# Changing a minibinder against a Prevotella YhcH/YjgK/YiaL family protein

Target: MVICDLKDSARLEALHPLFKMAFDYLKSHNFLEMPLGKIEIKGDELFINNAESELRTKEAQQLEMHRRYIDIHVPLDGEEIIGWTPTADLDEADTTKPYDEAKDVAKSKGPVHTYFVVRPGQMVIDWPEDAHAPIIGEGKLRKAIVKIKL

Starting binder: QNLPSSSTPEGAREDLRALVLDVQRRVEAHGSSKKAQQYEEYSDNIQELLNMNIQSPDDLKRAIAKFGPETAREIRRLLAESRAARAREAAAQQ

Backbone model:
């Protein structure tokens, strides 16, 4: 899992062939002025969900994990608290949603090892090894979620 | 009633937003039961709808139908119940 400022994204470009394209798009567009919904940049290999999420409490939010995609979480108009646990540290007994092939997601009730705050101008990159509990806070949040196929 | 029309994009979004909050409250009320897991799935489905550019009632109908007939029926029922409750609350505040 990586958390950093978007302006520092160049150091991360070597980690995936599509990262430069994704970071350039994130830095050159105002998602707050764009329609909500899916933005296909390179078919199913790189797309962005321009979203509005209702935030949940720490107690309510579960860990989610993916097998086929990298996530980049980008809060747009407020803070987002995100929980993190290495997927390998999760006990199968705590699984609440078995891996769903169609949606590329599994879920666990935890425990969450770490909570951190992400602010506008920052991003969080999660690989399949990174179980994460996003959209924690109060009220609603505009955010972009980048999906990059592995 | 004082709620925005559900046939407009803005009204449909408000209905979906209210529903995800109602469903999340149901998850909390049922603890770690099988019922709570089912409501968690509905919460995910409704959040997926919120991440779509729904522009018409037909867009929403098609999007809901993709979840399969049983889930689609439950989401439509919950959506109607949530809207009816919100309409009563709005009227009571006048």
């Amino acid at each position: 899992m990586v958390i950093c400022d978007l302006k520092d994204s160049a150091r991360l470009e070597a980690l995936h062939p599509l990262f430069k394209m994704a970071f350039d798009y994130l830095k050159s567009h105002n998602f707050l002025e764009m329609p909500l919904g899916k933005i296909e940049i390179k078919g199913d290999e790189l797309f962005i969900n321009n979203a509005e999420s209702e935030l949940r409490t720490k107690e309510a939010q579960q860990l989610e994990m993916h097998r086929r995609y990298i996530d980049i979480h980008v809060p747009l108009d407020g803070e987002e608290i995100i929980g993190w646990t290495p997927t390998a540290d999760l006990d199968e007994a705590d699984t609440t949603k078995p891996y769903d092939e169609a949606k590329d997601v599994a879920k666990s009730k935890g425990p969450v090892h770490t909570y951190f705050v992400v602010r506008p101008g920052q991003m969080v990159i999660d690989w399949p090894e990174d179980a994460h509990a996003p959209i924690i806070g109060e009220g609603k949040l505009r955010k972009a979620i980048v999906k990059i196929k592995l | 009633q004082n709620l925005p029309s559900s046939s407009t994009p803005e009204g449909a979004r408000e209905d979906l937003r209210a529903l995800v909050l109602d469903v999340q409250r149901r998850v909390e009320a049922h603890g770690s039961s099988k019922k709570a897991q089912q409501y968690e799935e509905y919460s995910d489905n409704i959040q997926e709808l919120l991440n779509m550019n729904i522009q018409s009632p037909d867009d929403l109908k098609r999007a809901i139908a993709k979840f399969g007939p049983e889930t689609a029926r439950e989401i439509r029922r919950l959506l109607a119940e949530s809207r009816a409750a919100r309409a009563r609350e709005a009227a009571a505040q006048q």

The site on this YhcH/YjgK/YiaL family protein centres on a strand, Asn50 to Glu54, with Leu36, Arg56, Lys97, Lys103 and Lys107 nearby. The 94-residue binder meets it with two helices. All structures and outcomes here are computed, and none comes from an experiment. Each step changes the current lead, initially the starting binder.

## Step 1: Q24R

Q: Binder Gln24, in helix 1, rests against target Arg56. Is the Q24R variant predicted to bind more tightly?

A: Yes, more tightly, and it becomes the current lead. Arg24 still lies against Arg56 and adds a hydrogen bond to the backbone of target Glu54, which apparently outweighs having two positive charges close together.

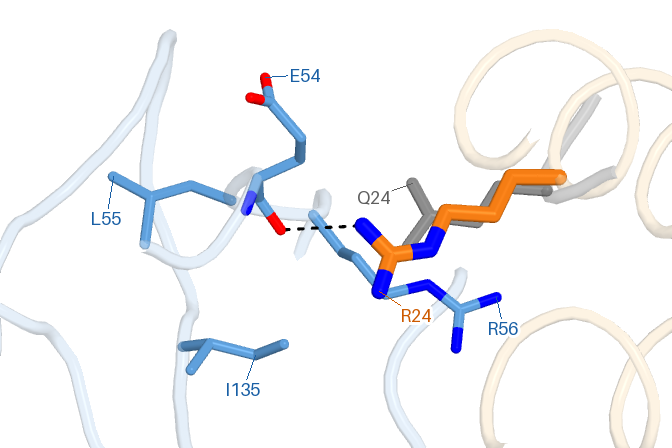
Q24R near target Glu54, Leu55 and Arg56, with the old side chain gray, the new one orange and target residues blue. Dashes in these pictures mark polar contacts in a single prediction; the text follows the consensus of the predictions, so the two can differ.

## Step 2: R24T

Q: Binder Arg24 touches target Arg56 and the Glu54 backbone. Might R24T be expected to bind more poorly?

A: Yes, much poorer binding is expected. Threonine keeps the Arg56 contact but seems too short to make the backbone hydrogen bond.

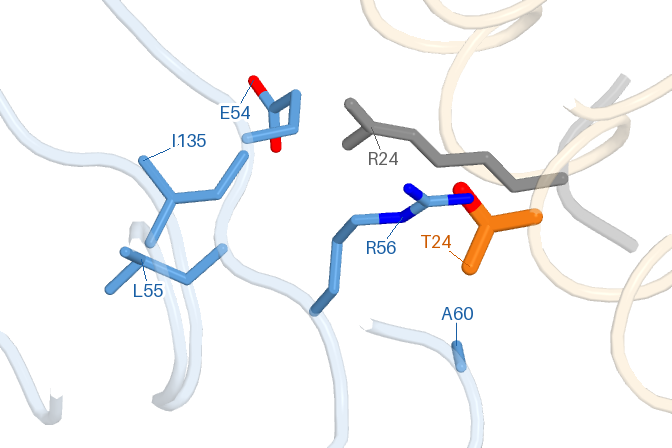
R24T with target Glu54, Leu55 and Arg56.

## Step 3: V20K

Q: Binder Val20, in helix 1, sits against target Glu54. Is V20K likely to strengthen binding?

A: No, it is predicted to weaken it greatly. The complex cannot be modelled with confidence, so the contacts offer no explanation. Perhaps a long, charged side chain fits badly here.

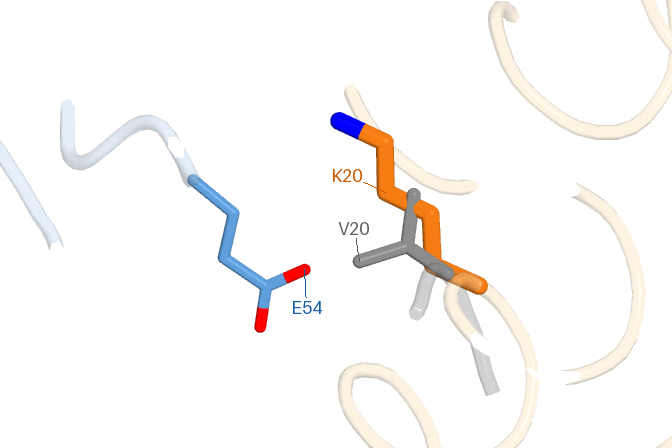
V20K with target Glu54.

## Step 4: E40Q

Q: Binder Glu40, in helix 2, forms salt bridges with target Arg56 and Lys107 and touches Gln62. Does E40Q bind more tightly in the model?

A: No, far less tightly. Gln40 makes only a hydrogen bond to Arg56. Its shape is nearly the same, so the missing charge is the likely cause.

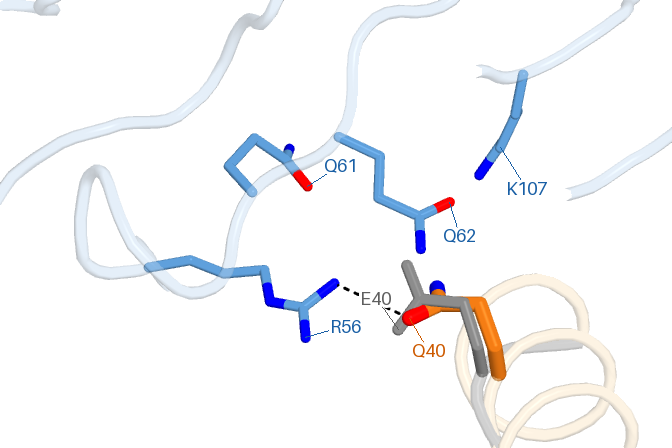
E40Q with target Arg56, Gln62 and Lys107.

## Step 5: V20R

Q: Back to binder Val20, against target Glu54. Should we expect V20R to bind more poorly?

A: Yes, the prediction is much poorer. Arg20 forms a salt bridge with target Glu54 and a hydrogen bond to the Glu52 backbone, and binder Asn51 gains a backbone bond to target Lys38. But binder Arg13 and Arg17 lose their bridges to target Glu52 and Glu54, respectively. The newcomer seems to displace existing pairings.

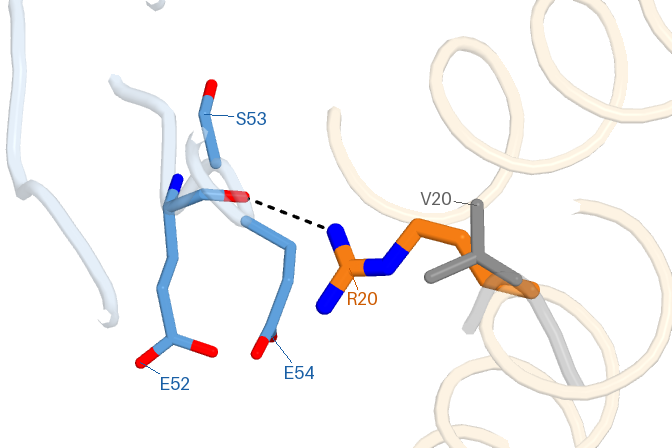
V20R with target Glu52, Ser53 and Glu54.

## Step 6: Q37G

Q: Binder Gln37, in helix 2, only grazes target Thr96. Is Q37G likely to strengthen binding?

A: No, it is predicted to be neutral. Glycine makes no lasting contact, and binder Glu40 slips off target Gln62, so both contacts appear dispensable.

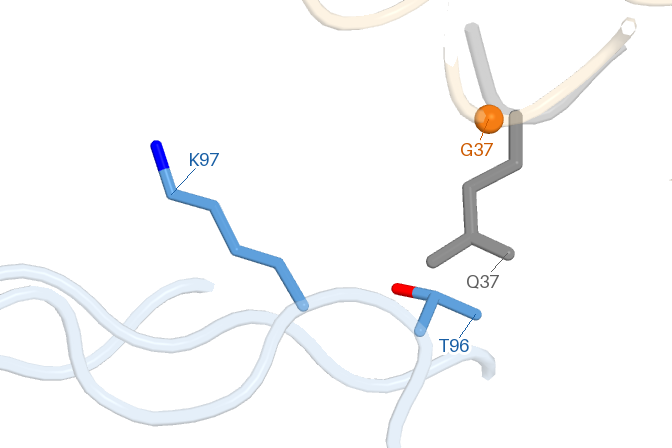
Q37G with target Thr96 and Lys97.

## Step 7: E40N

Q: Binder Glu40 pairs with target Arg56 and Lys107. Is E40N predicted to bind more tightly?

A: No, less tightly. Asn40 hydrogen-bonds to target Arg56 and Gln62, which may explain why it suffers less than glutamine. Neither neutral amide seems able to replace the charge.

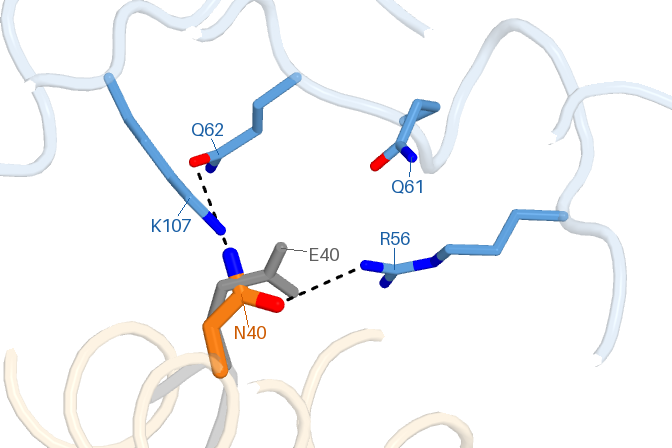
E40N with target Arg56, Gln62 and Lys107.

## Step 8: D44N

Q: Binder Asp44, in helix 2, forms a salt bridge with target Lys107. Might D44N be expected to bind more poorly?

A: Yes, it should bind far more poorly. Asn44 still hydrogen-bonds to Lys107, which suggests that the charge itself matters.

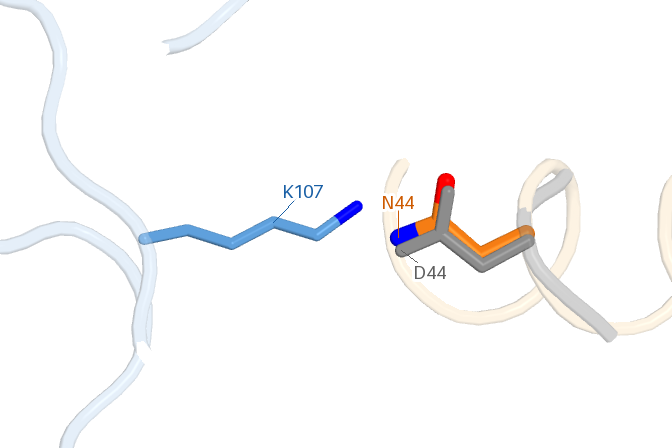
D44N with target Lys107.

## Step 9: E41Y

Q: Binder Glu41, in helix 2, forms a salt bridge with target Lys97. Is E41Y likely to strengthen binding?

A: No, the model has it weakening. Tyrosine finds no stable partner, and removing a negative charge near Lys97 is the plausible cost.

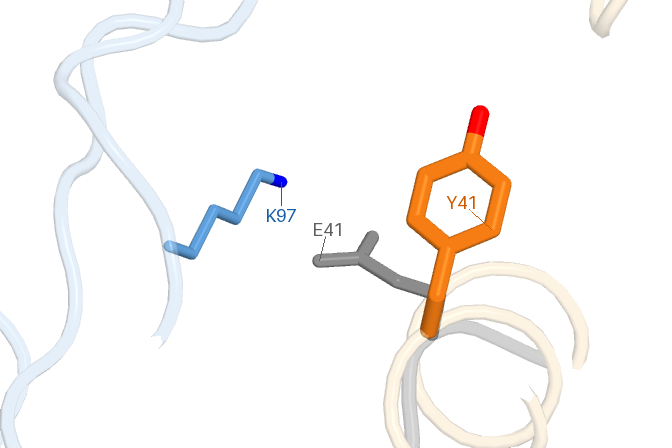
E41Y with target Lys97.

## Step 10: N51S

Q: Binder Asn51, in helix 2, lies against target Ala51 and shares a backbone hydrogen bond with target Gly37. Does N51S bind more tightly in the model?

A: Yes, more tightly, and Q24R/N51S becomes the current lead. Ser51 keeps both contacts and adds a hydrogen bond to the backbone of target Glu52. Its small hydroxyl side chain apparently fits close to the strand.

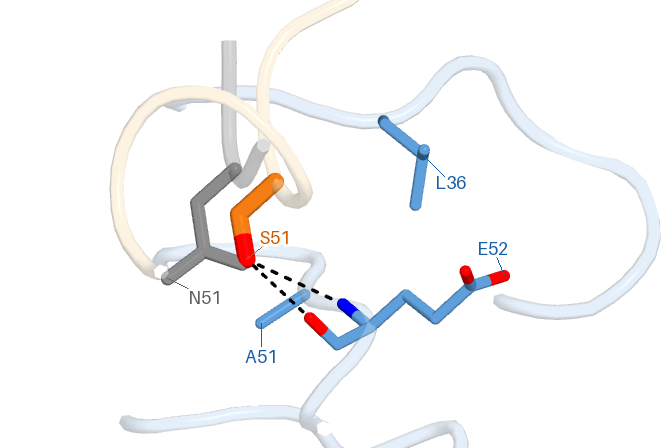
N51S with target Leu36, Ala51 and Glu52.

## Step 11: S51T

Q: Binder Ser51 contacts target Gly37, Ala51 and Glu52. Would S51T be expected to bind more poorly?

A: Yes, far poorer binding is expected. Threonine keeps the Gly37 and Ala51 contacts but loses the Glu52 bond. Its extra methyl group may force the hydroxyl out of position.

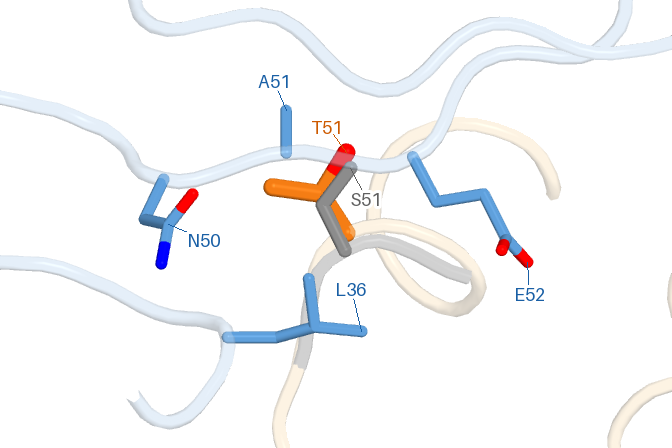
S51T with target Leu36, Ala51 and Glu52.

## Step 12: E41A

Q: Binder Glu41 leans on target Lys97 and pairs with its charge. Is E41A likely to strengthen binding?

A: No, weaker binding is predicted. Alanine makes no lasting contact. Since small and large neutral residues both lose ground, charge looks more important than size.

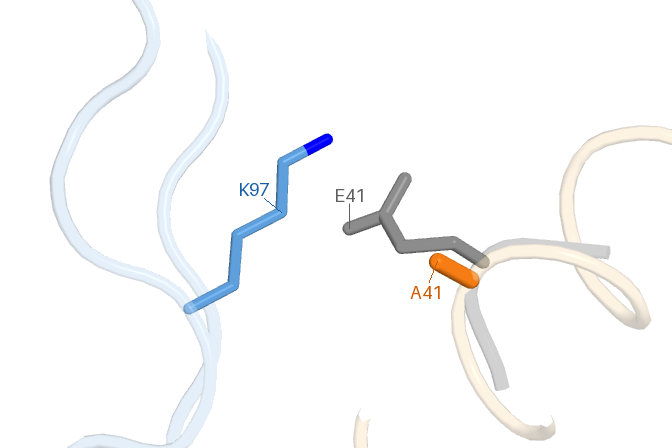
E41A with target Lys97.

## Step 13: E41D

Q: Again we start from binder Glu41, paired with target Lys97. Is E41D predicted to bind more tightly?

A: No, about as tightly, so the current lead stays. Asp41 has no stable contact either, while binder Gln37 settles against target Thr96. A negative charge near Lys97 may be enough without a direct bridge.

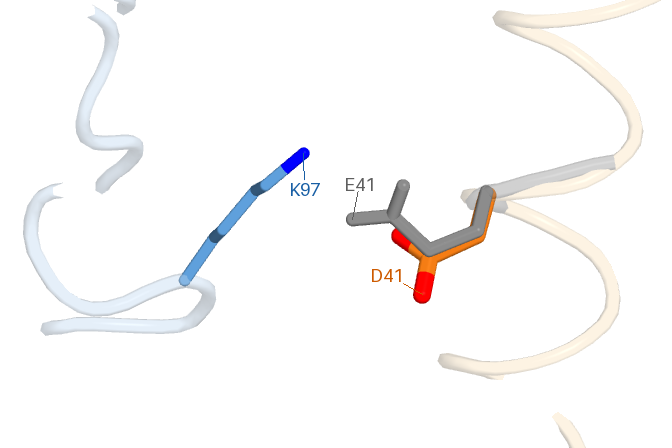
E41D with target Lys97.

## Step 14: L21I

Q: Binder Leu21, in helix 1, rests on target Glu54. Might L21I be expected to bind more poorly?

A: No, binding should be similar, and leucine is kept. Isoleucine makes the same contact, probably because it offers comparable nonpolar bulk.

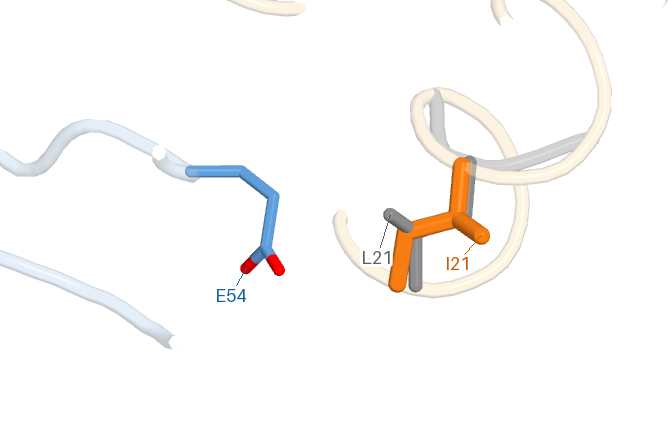
L21I with target Glu54.

## Step 15: N53L

Q: Binder Asn53, in a loop, brushes target Pro35 and Leu36. Is N53L likely to strengthen binding?

A: No, it is predicted to weaken it. Leucine touches the same residues just as lightly, so the contacts do not explain the loss.

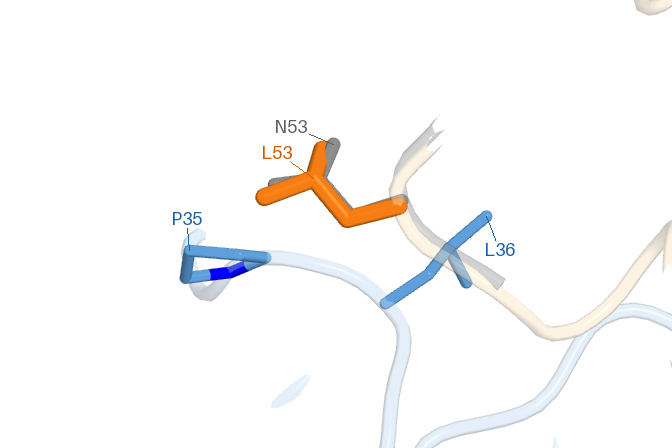
N53L with target Pro35 and Leu36.

## The resulting design

The best design is Q24R/N51S, with a confidently modelled interface and far better predicted binding than the starting binder.

Final binder: QNLPSSSTPEGAREDLRALVLDVRRRVEAHGSSKKAQQYEEYSDNIQELLSMNIQSPDDLKRAIAKFGPETAREIRRLLAESRAARAREAAAQQ

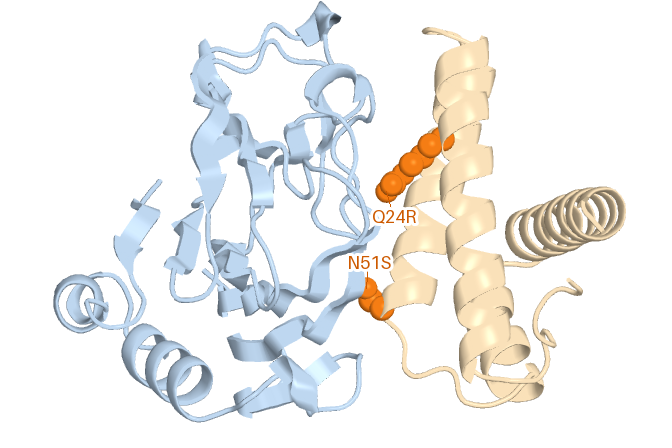
The whole final complex, with the target pale blue, the binder pale orange and the side chains that differ from the start as orange spheres.

## What this target wants

The predictions favor hydrogen bonds to the backbone of the target's strand: a long arginine at binder position 24 reaching Glu54, and a small serine at 51 reaching Glu52. Binder Gln47, never varied, also bonds to both in the final model.

They favor acids on helix 2, with Glu40 facing target Arg56, Asp44 facing Lys107, and glutamate or aspartate at 41 near Lys97. On helix 1, binder Arg13 and Arg17, also never varied, pair with target Glu52 and Glu54. Nonpolar side chains rest on that Glu54: valine at binder position 20, and leucine or isoleucine at 21. Position 37 tolerates glycine.

The binder changes that the predictions disfavor are neutralizing those acids, long positive side chains at 20, threonine at 24 or 51, and leucine at 53.